Designing a Minibinder for a Bacterial Lytic Transglycosylase

The target is a bacterial lytic transglycosylase, possibly just one domain of it: MENTSPAFRQKVVEVADRLKMDPTHLMAVMSFETGETFSSSVKNRHTGATGLIQFMPKTARNLGTSTSALAQMSPERQLDYVEKYLEPYAGKMNSVEDAYMAVLWPAAVGDGPNRVLFKRGTRTYRQNSGLDINNNGHITAREAANKVRAKIR

The starting minibinder: MSDERYSAEEQREFLSHMERIEELIDRASDERIEAVKRRILAPYGDDLTPREAMRILRDNPEEVIELLRRA

All structures and outcomes here are computed predictions, not laboratory measurements.

Problem. The starting design is the current lead. Its Tyr6 rests against the target's Asn62 and Leu63, while its Arg58 lies against target Trp105 and hydrogen-bonds to the backbone of Val103 and Leu104. What happens on changing tyrosine 6 to tryptophan and arginine 58 to methionine?

Solution. The candidate ranks far worse, with no reliable placement on the target. Methionine cannot make arginine's side-chain hydrogen bonds, a plausible cause, but the two mutations cannot be separated here.

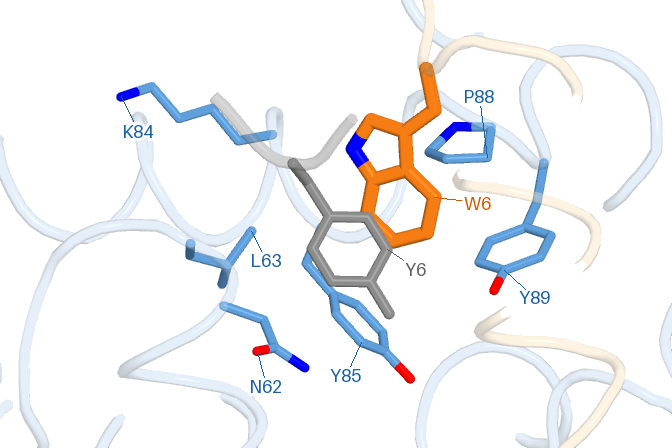
Tyrosine 6 to tryptophan, overlaid on the earlier pose near target Asn62 and Leu63, with the old side chain gray, the new one orange and target residues blue. The close-ups each come from a single predicted structure, whose polar contacts are dashed; the text follows the consensus of the predictions, so the two can differ.

Problem. Met18, in the binder's first helix, touches the target's Trp105, Pro106 and Ala107. How does methionine 18 to glutamine fare?

Solution. It ranks better and becomes the current lead. Glutamine keeps those contacts and adds a hydrogen bond to the Ala107 backbone. Similar reach with a polar tip probably suits this spot.

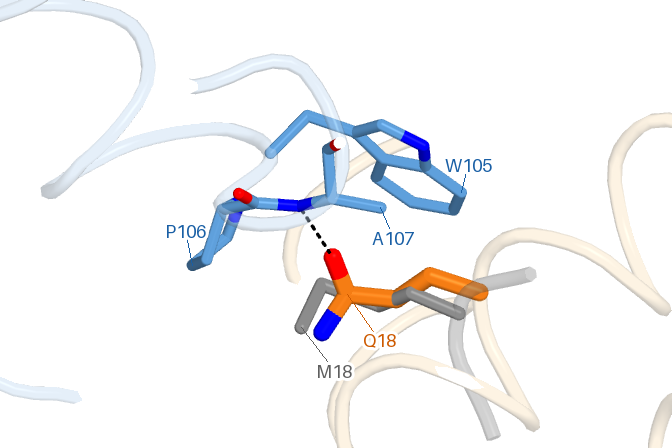
Methionine 18 to glutamine beside target Trp105, Pro106 and Ala107.

Problem. Binder Lys37, in the second helix, grazes target Ser129 and Gly130. Binder Arg55, in the third, forms a salt bridge with target Glu33, touches Met56 and hydrogen-bonds to the Val103 backbone. What follows from lysine 37 to arginine with arginine 55 to aspartate?

Solution. The pair comes out far behind, and the binder shifts. Arg37 meets target Asn128, while Asp55 retains only the Met56 contact. Placing a negative charge near Glu33 is a likely problem, though it is not tested alone.

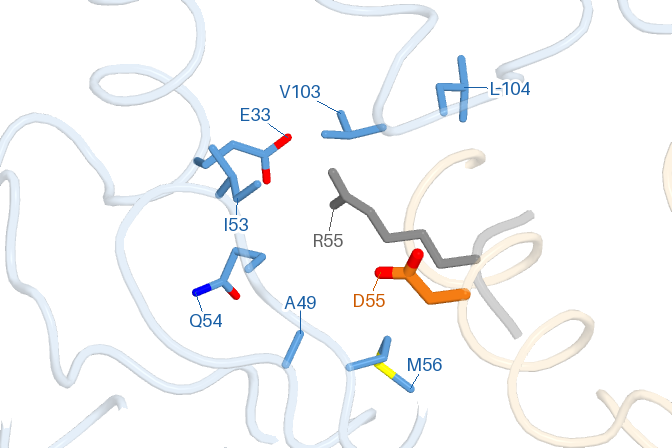
Arginine 55 to aspartate near target Glu33, Met56 and Val103.

Problem. Glu4, in the binder's opening loop, has no lasting target contact, and its Lys37 skims target Ser129 and Gly130. What about glutamate 4 to aspartate with lysine 37 to isoleucine?

Solution. This candidate ranks much lower. Asp4 brushes target Lys84, Ile37 brushes target Thr124, and binder Glu22 loses touch with target Phe118. These small changes do not explain so large a drop.

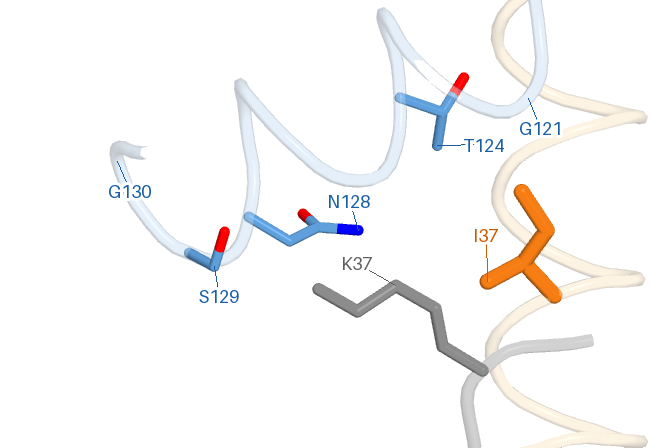
Lysine 37 to isoleucine near target Thr124, Ser129 and Gly130.

Problem. Given binder Lys37's faint contact with target Ser129 and Gly130, does lysine 37 to leucine matter on its own?

Solution. It ranks worse. Leucine finds no consistent partner on the target. Lysine's flexible, charged tip may suit this polar edge, though the contacts offer little evidence.

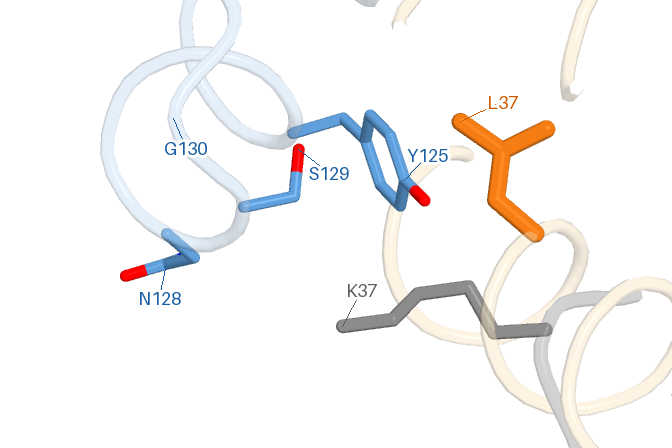
Lysine 37 to leucine near target Asn128, Ser129 and Gly130.

Problem. Glu19, in the binder's first helix, only just reaches target Ala107. What does glutamate 19 to aspartate do?

Solution. The ranking is essentially unchanged, so the current lead stays. Asp19 forms a salt bridge with target Arg115, but a new charge pair need not bring a net gain, perhaps because water competes for it.

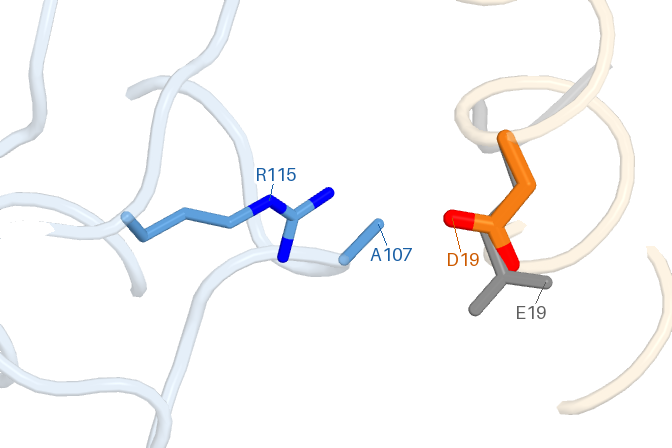
Glutamate 19 to aspartate beside target Ala107 and Arg115.

Problem. Binder Glu22 touches target Trp105 and Phe118, hydrogen-bonds to that tryptophan and forms a salt bridge with Arg115. How does glutamate 22 to valine compare?

Solution. It comes out about level and is not kept. Valine gives up the polar bonds but still touches both aromatic residues, suggesting that nonpolar contact can suffice here.

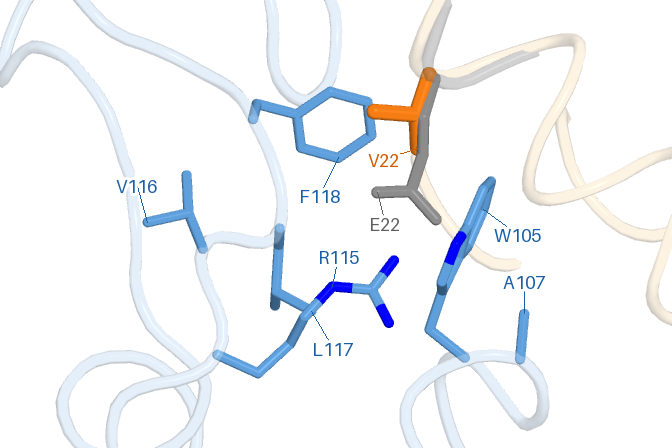
Glutamate 22 to valine near target Trp105, Arg115 and Phe118.

Problem. Ile25, in the binder's first helix, nestles against target Phe118 and Leu131. What is the effect of isoleucine 25 to lysine?

Solution. The candidate falls far behind in the prediction. The binder moves, and Lys25 makes only glancing contact with target Trp105 and Leu117. A charge is probably ill suited to this hydrophobic patch.

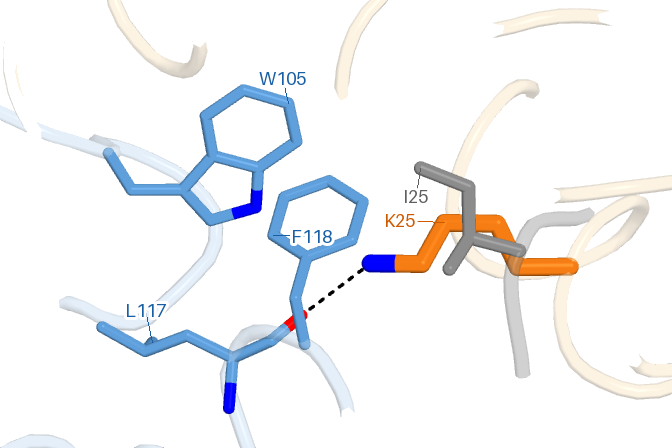
Isoleucine 25 to lysine, with the old binder overlaid on the new pose, near target Trp105, Leu117 and Phe118.

Problem. Binder Arg58, in the third helix, bonds to the target backbone at Val103 and Leu104 and lies against Trp105. How does arginine 58 to histidine rank?

Solution. It ranks far lower, with a shifted pose. His58 touches target Pro106 instead, and the backbone bonds are gone. Histidine is polar but likely too short to make them.

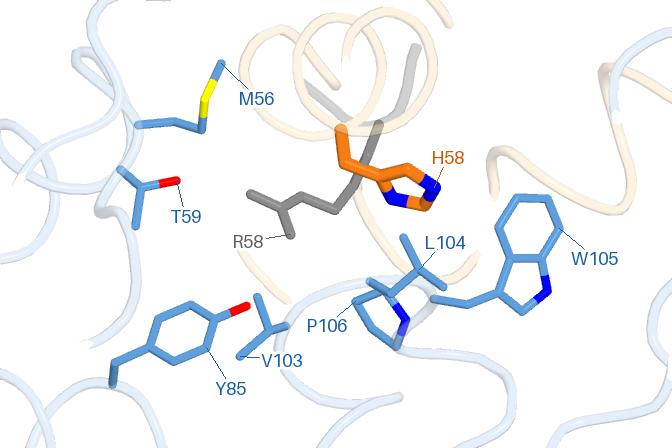
Arginine 58 to histidine near target Val103, Leu104, Trp105 and Pro106.

Problem. Binder Gln18 sits against target Trp105, Pro106 and Ala107, bonding to the Ala107 backbone. Binder Arg55 engages target Glu33, Met56 and Val103. What comes of glutamine 18 to phenylalanine with arginine 55 to glutamine?

Solution. Together they rank far worse, and the prediction settles on no dependable arrangement. Phenylalanine lacks a hydrogen-bonding tip and glutamine lacks a charge, so either could be responsible.

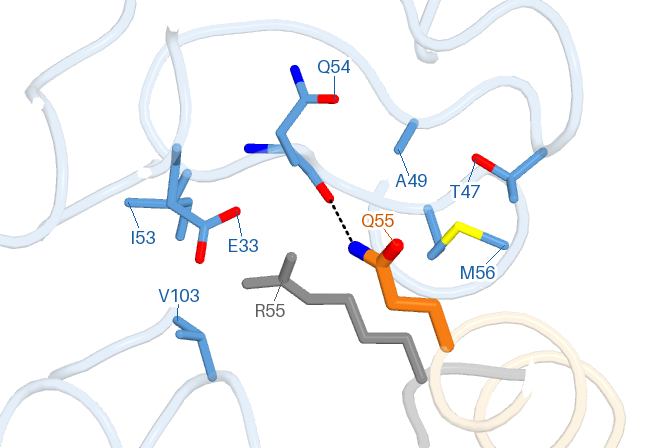
Arginine 55 to glutamine near target Glu33, Met56 and Val103.

Problem. Binder Arg58 combines contact with target Trp105 and bonds to the neighbouring backbone. What happens with arginine 58 to tryptophan?

Solution. This one comes out well behind the current lead. Trp58 still meets target Trp105, but the backbone bonds vanish, the binder shifts and its Gln18 loses hold of target Ala107. Aromatic contact apparently cannot replace those bonds.

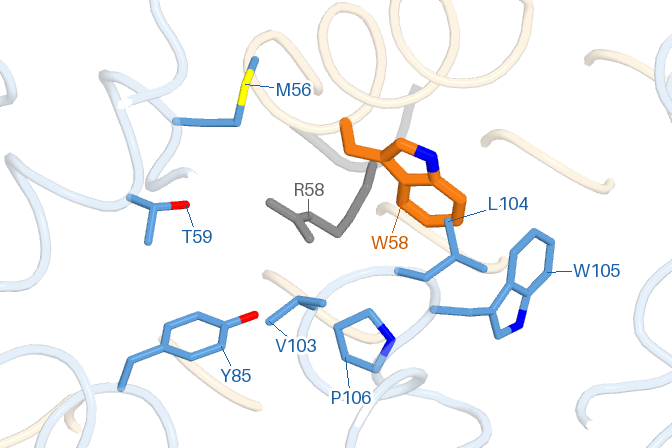
Arginine 58 to tryptophan near target Val103, Leu104 and Trp105.

Problem. Asp3, in the binder's opening loop, grazes target Lys84, and Pro50, at the start of its third helix, touches target Ile133. How do aspartate 3 to glycine and proline 50 to leucine fare together?

Solution. The candidate ranks higher and becomes the current lead, carrying both mutations alongside Gln18. Gly3 skims target Arg61 and Gly64, while Leu50 settles against target Leu131 and Ile139. That hydrophobic fit could explain the gain, but neither mutation is tested alone.

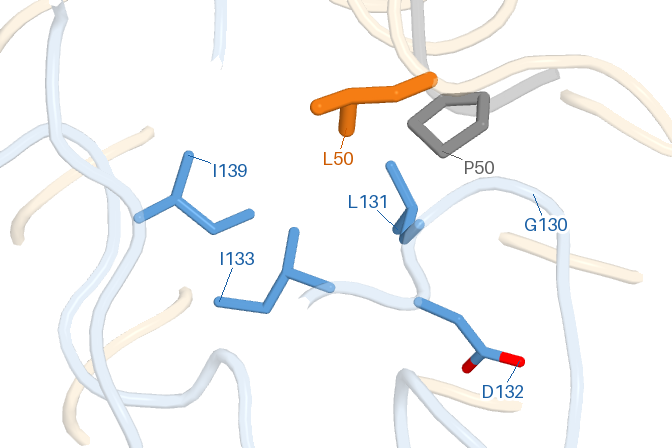
Proline 50 to leucine near target Leu131, Ile133 and Ile139.

Problem. In the new lead, Arg58 still bonds to the backbone of target Val103 and Leu104 beside Trp105. What does arginine 58 to leucine do?

Solution. It ranks much worse. Leucine touches target Trp105 but cannot make the backbone bonds. The pose shifts, and binder Ala28 and Asp30 let go of target Arg120, suggesting that Arg58 helps position the whole binder.

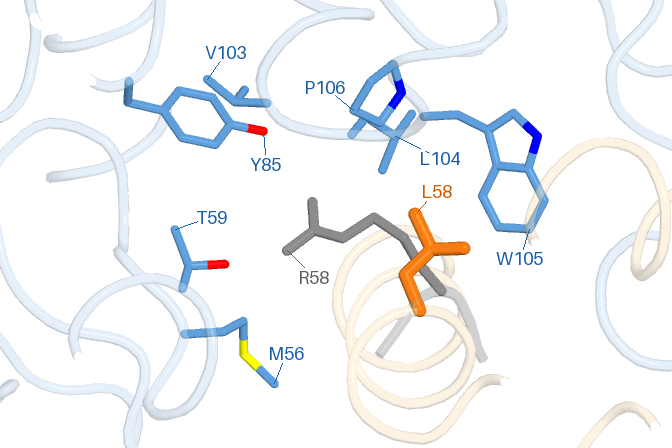
Arginine 58 to leucine near target Val103, Leu104 and Trp105.

Problem. Binder Arg55 pairs with target Glu33, touches Met56 and Leu104, and bonds to the Val103 backbone. Nearby, binder Leu57 rests on target Leu131. What about arginine 55 to glutamine with leucine 57 to tyrosine?

Solution. The prediction puts this pair far behind. Gln55 keeps Met56 and the Val103 bond but loses Glu33 and Leu104. Tyr57 meets target Trp105 instead of Leu131, and binder Arg58 loses its Leu104 bond. The missing charge, the added bulk or both may be at fault.

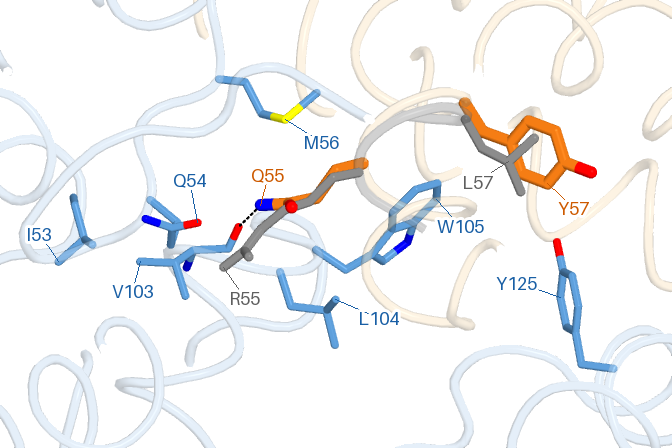
Arginine 55 to glutamine and leucine 57 to tyrosine near target Met56, Val103, Leu104 and Trp105.

Problem. Ser2, in the binder's opening loop, lightly brushes target Arg61 and Asn62. How does serine 2 to aspartate compare?

Solution. The two rank about the same, and the current lead stands. Asp2 has no persistent target contact, so this position probably contributes little.

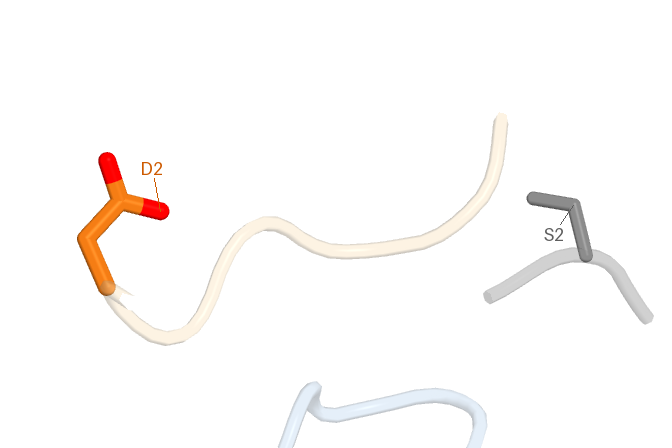
Serine 2 to aspartate, with the old binder overlaid on the new pose and no target residue close enough to draw.

Problem. Leu57, in the binder's third helix, leans on target Leu131. What follows from leucine 57 to methionine?

Solution. The candidate comes out roughly even and is not adopted. Met57 only grazes target Phe118, while binder Arg51 and Arg55 gain hydrogen bonds and binder Asp30 loses its salt bridge to target Arg120. Gains and losses may cancel.

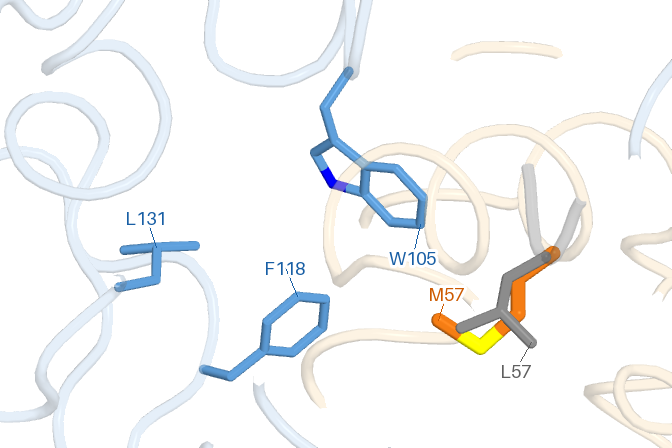
Leucine 57 to methionine near target Trp105, Phe118 and Leu131.

The best design carries aspartate 3 to glycine, methionine 18 to glutamine and proline 50 to leucine. It ranks far better than the start, and its interface is predicted with confidence.

Its sequence: MSGERYSAEEQREFLSHQERIEELIDRASDERIEAVKRRILAPYGDDLTLREAMRILRDNPEEVIELLRRA

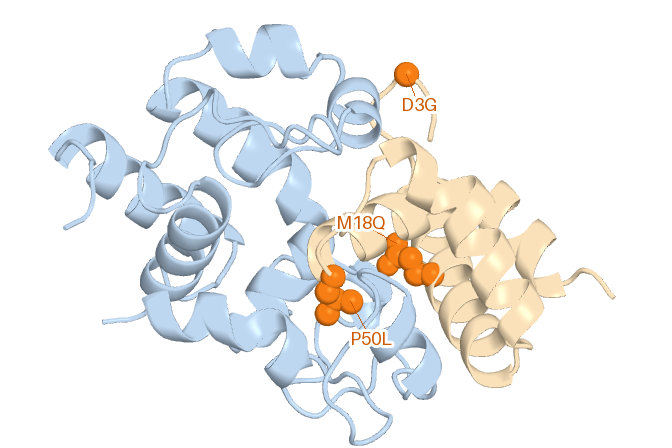
The final complex, with the target pale blue, the binder pale orange and the side chains that differ from the start as orange spheres.

The predictions favor a binder that surrounds the target's stretch from Val103 to Ala107 and hydrogen-bonds to its backbone. Arginine at binder position 58 has the clearest support, since histidine, tryptophan and leucine each rank far lower on their own. Glutamine is preferred to methionine at 18. Arginine at 55, paired with target Glu33, also looks important, although it is only ever replaced alongside another mutation.

Against the target's Phe118, Leu131 and Ile139, the predictions favor hydrophobic binder side chains: isoleucine at 25, leucine or methionine at 57, and probably leucine at 50. Lysine is best kept at 37, where it bonds to the target's Thr124 backbone in the final model. Binder positions 2, 19 and 22 tolerate the substitutions tried. The changes to avoid are a charge at 25, a hydrophobic residue at 37, and the loss of arginine at 58 or, less certainly, at 55.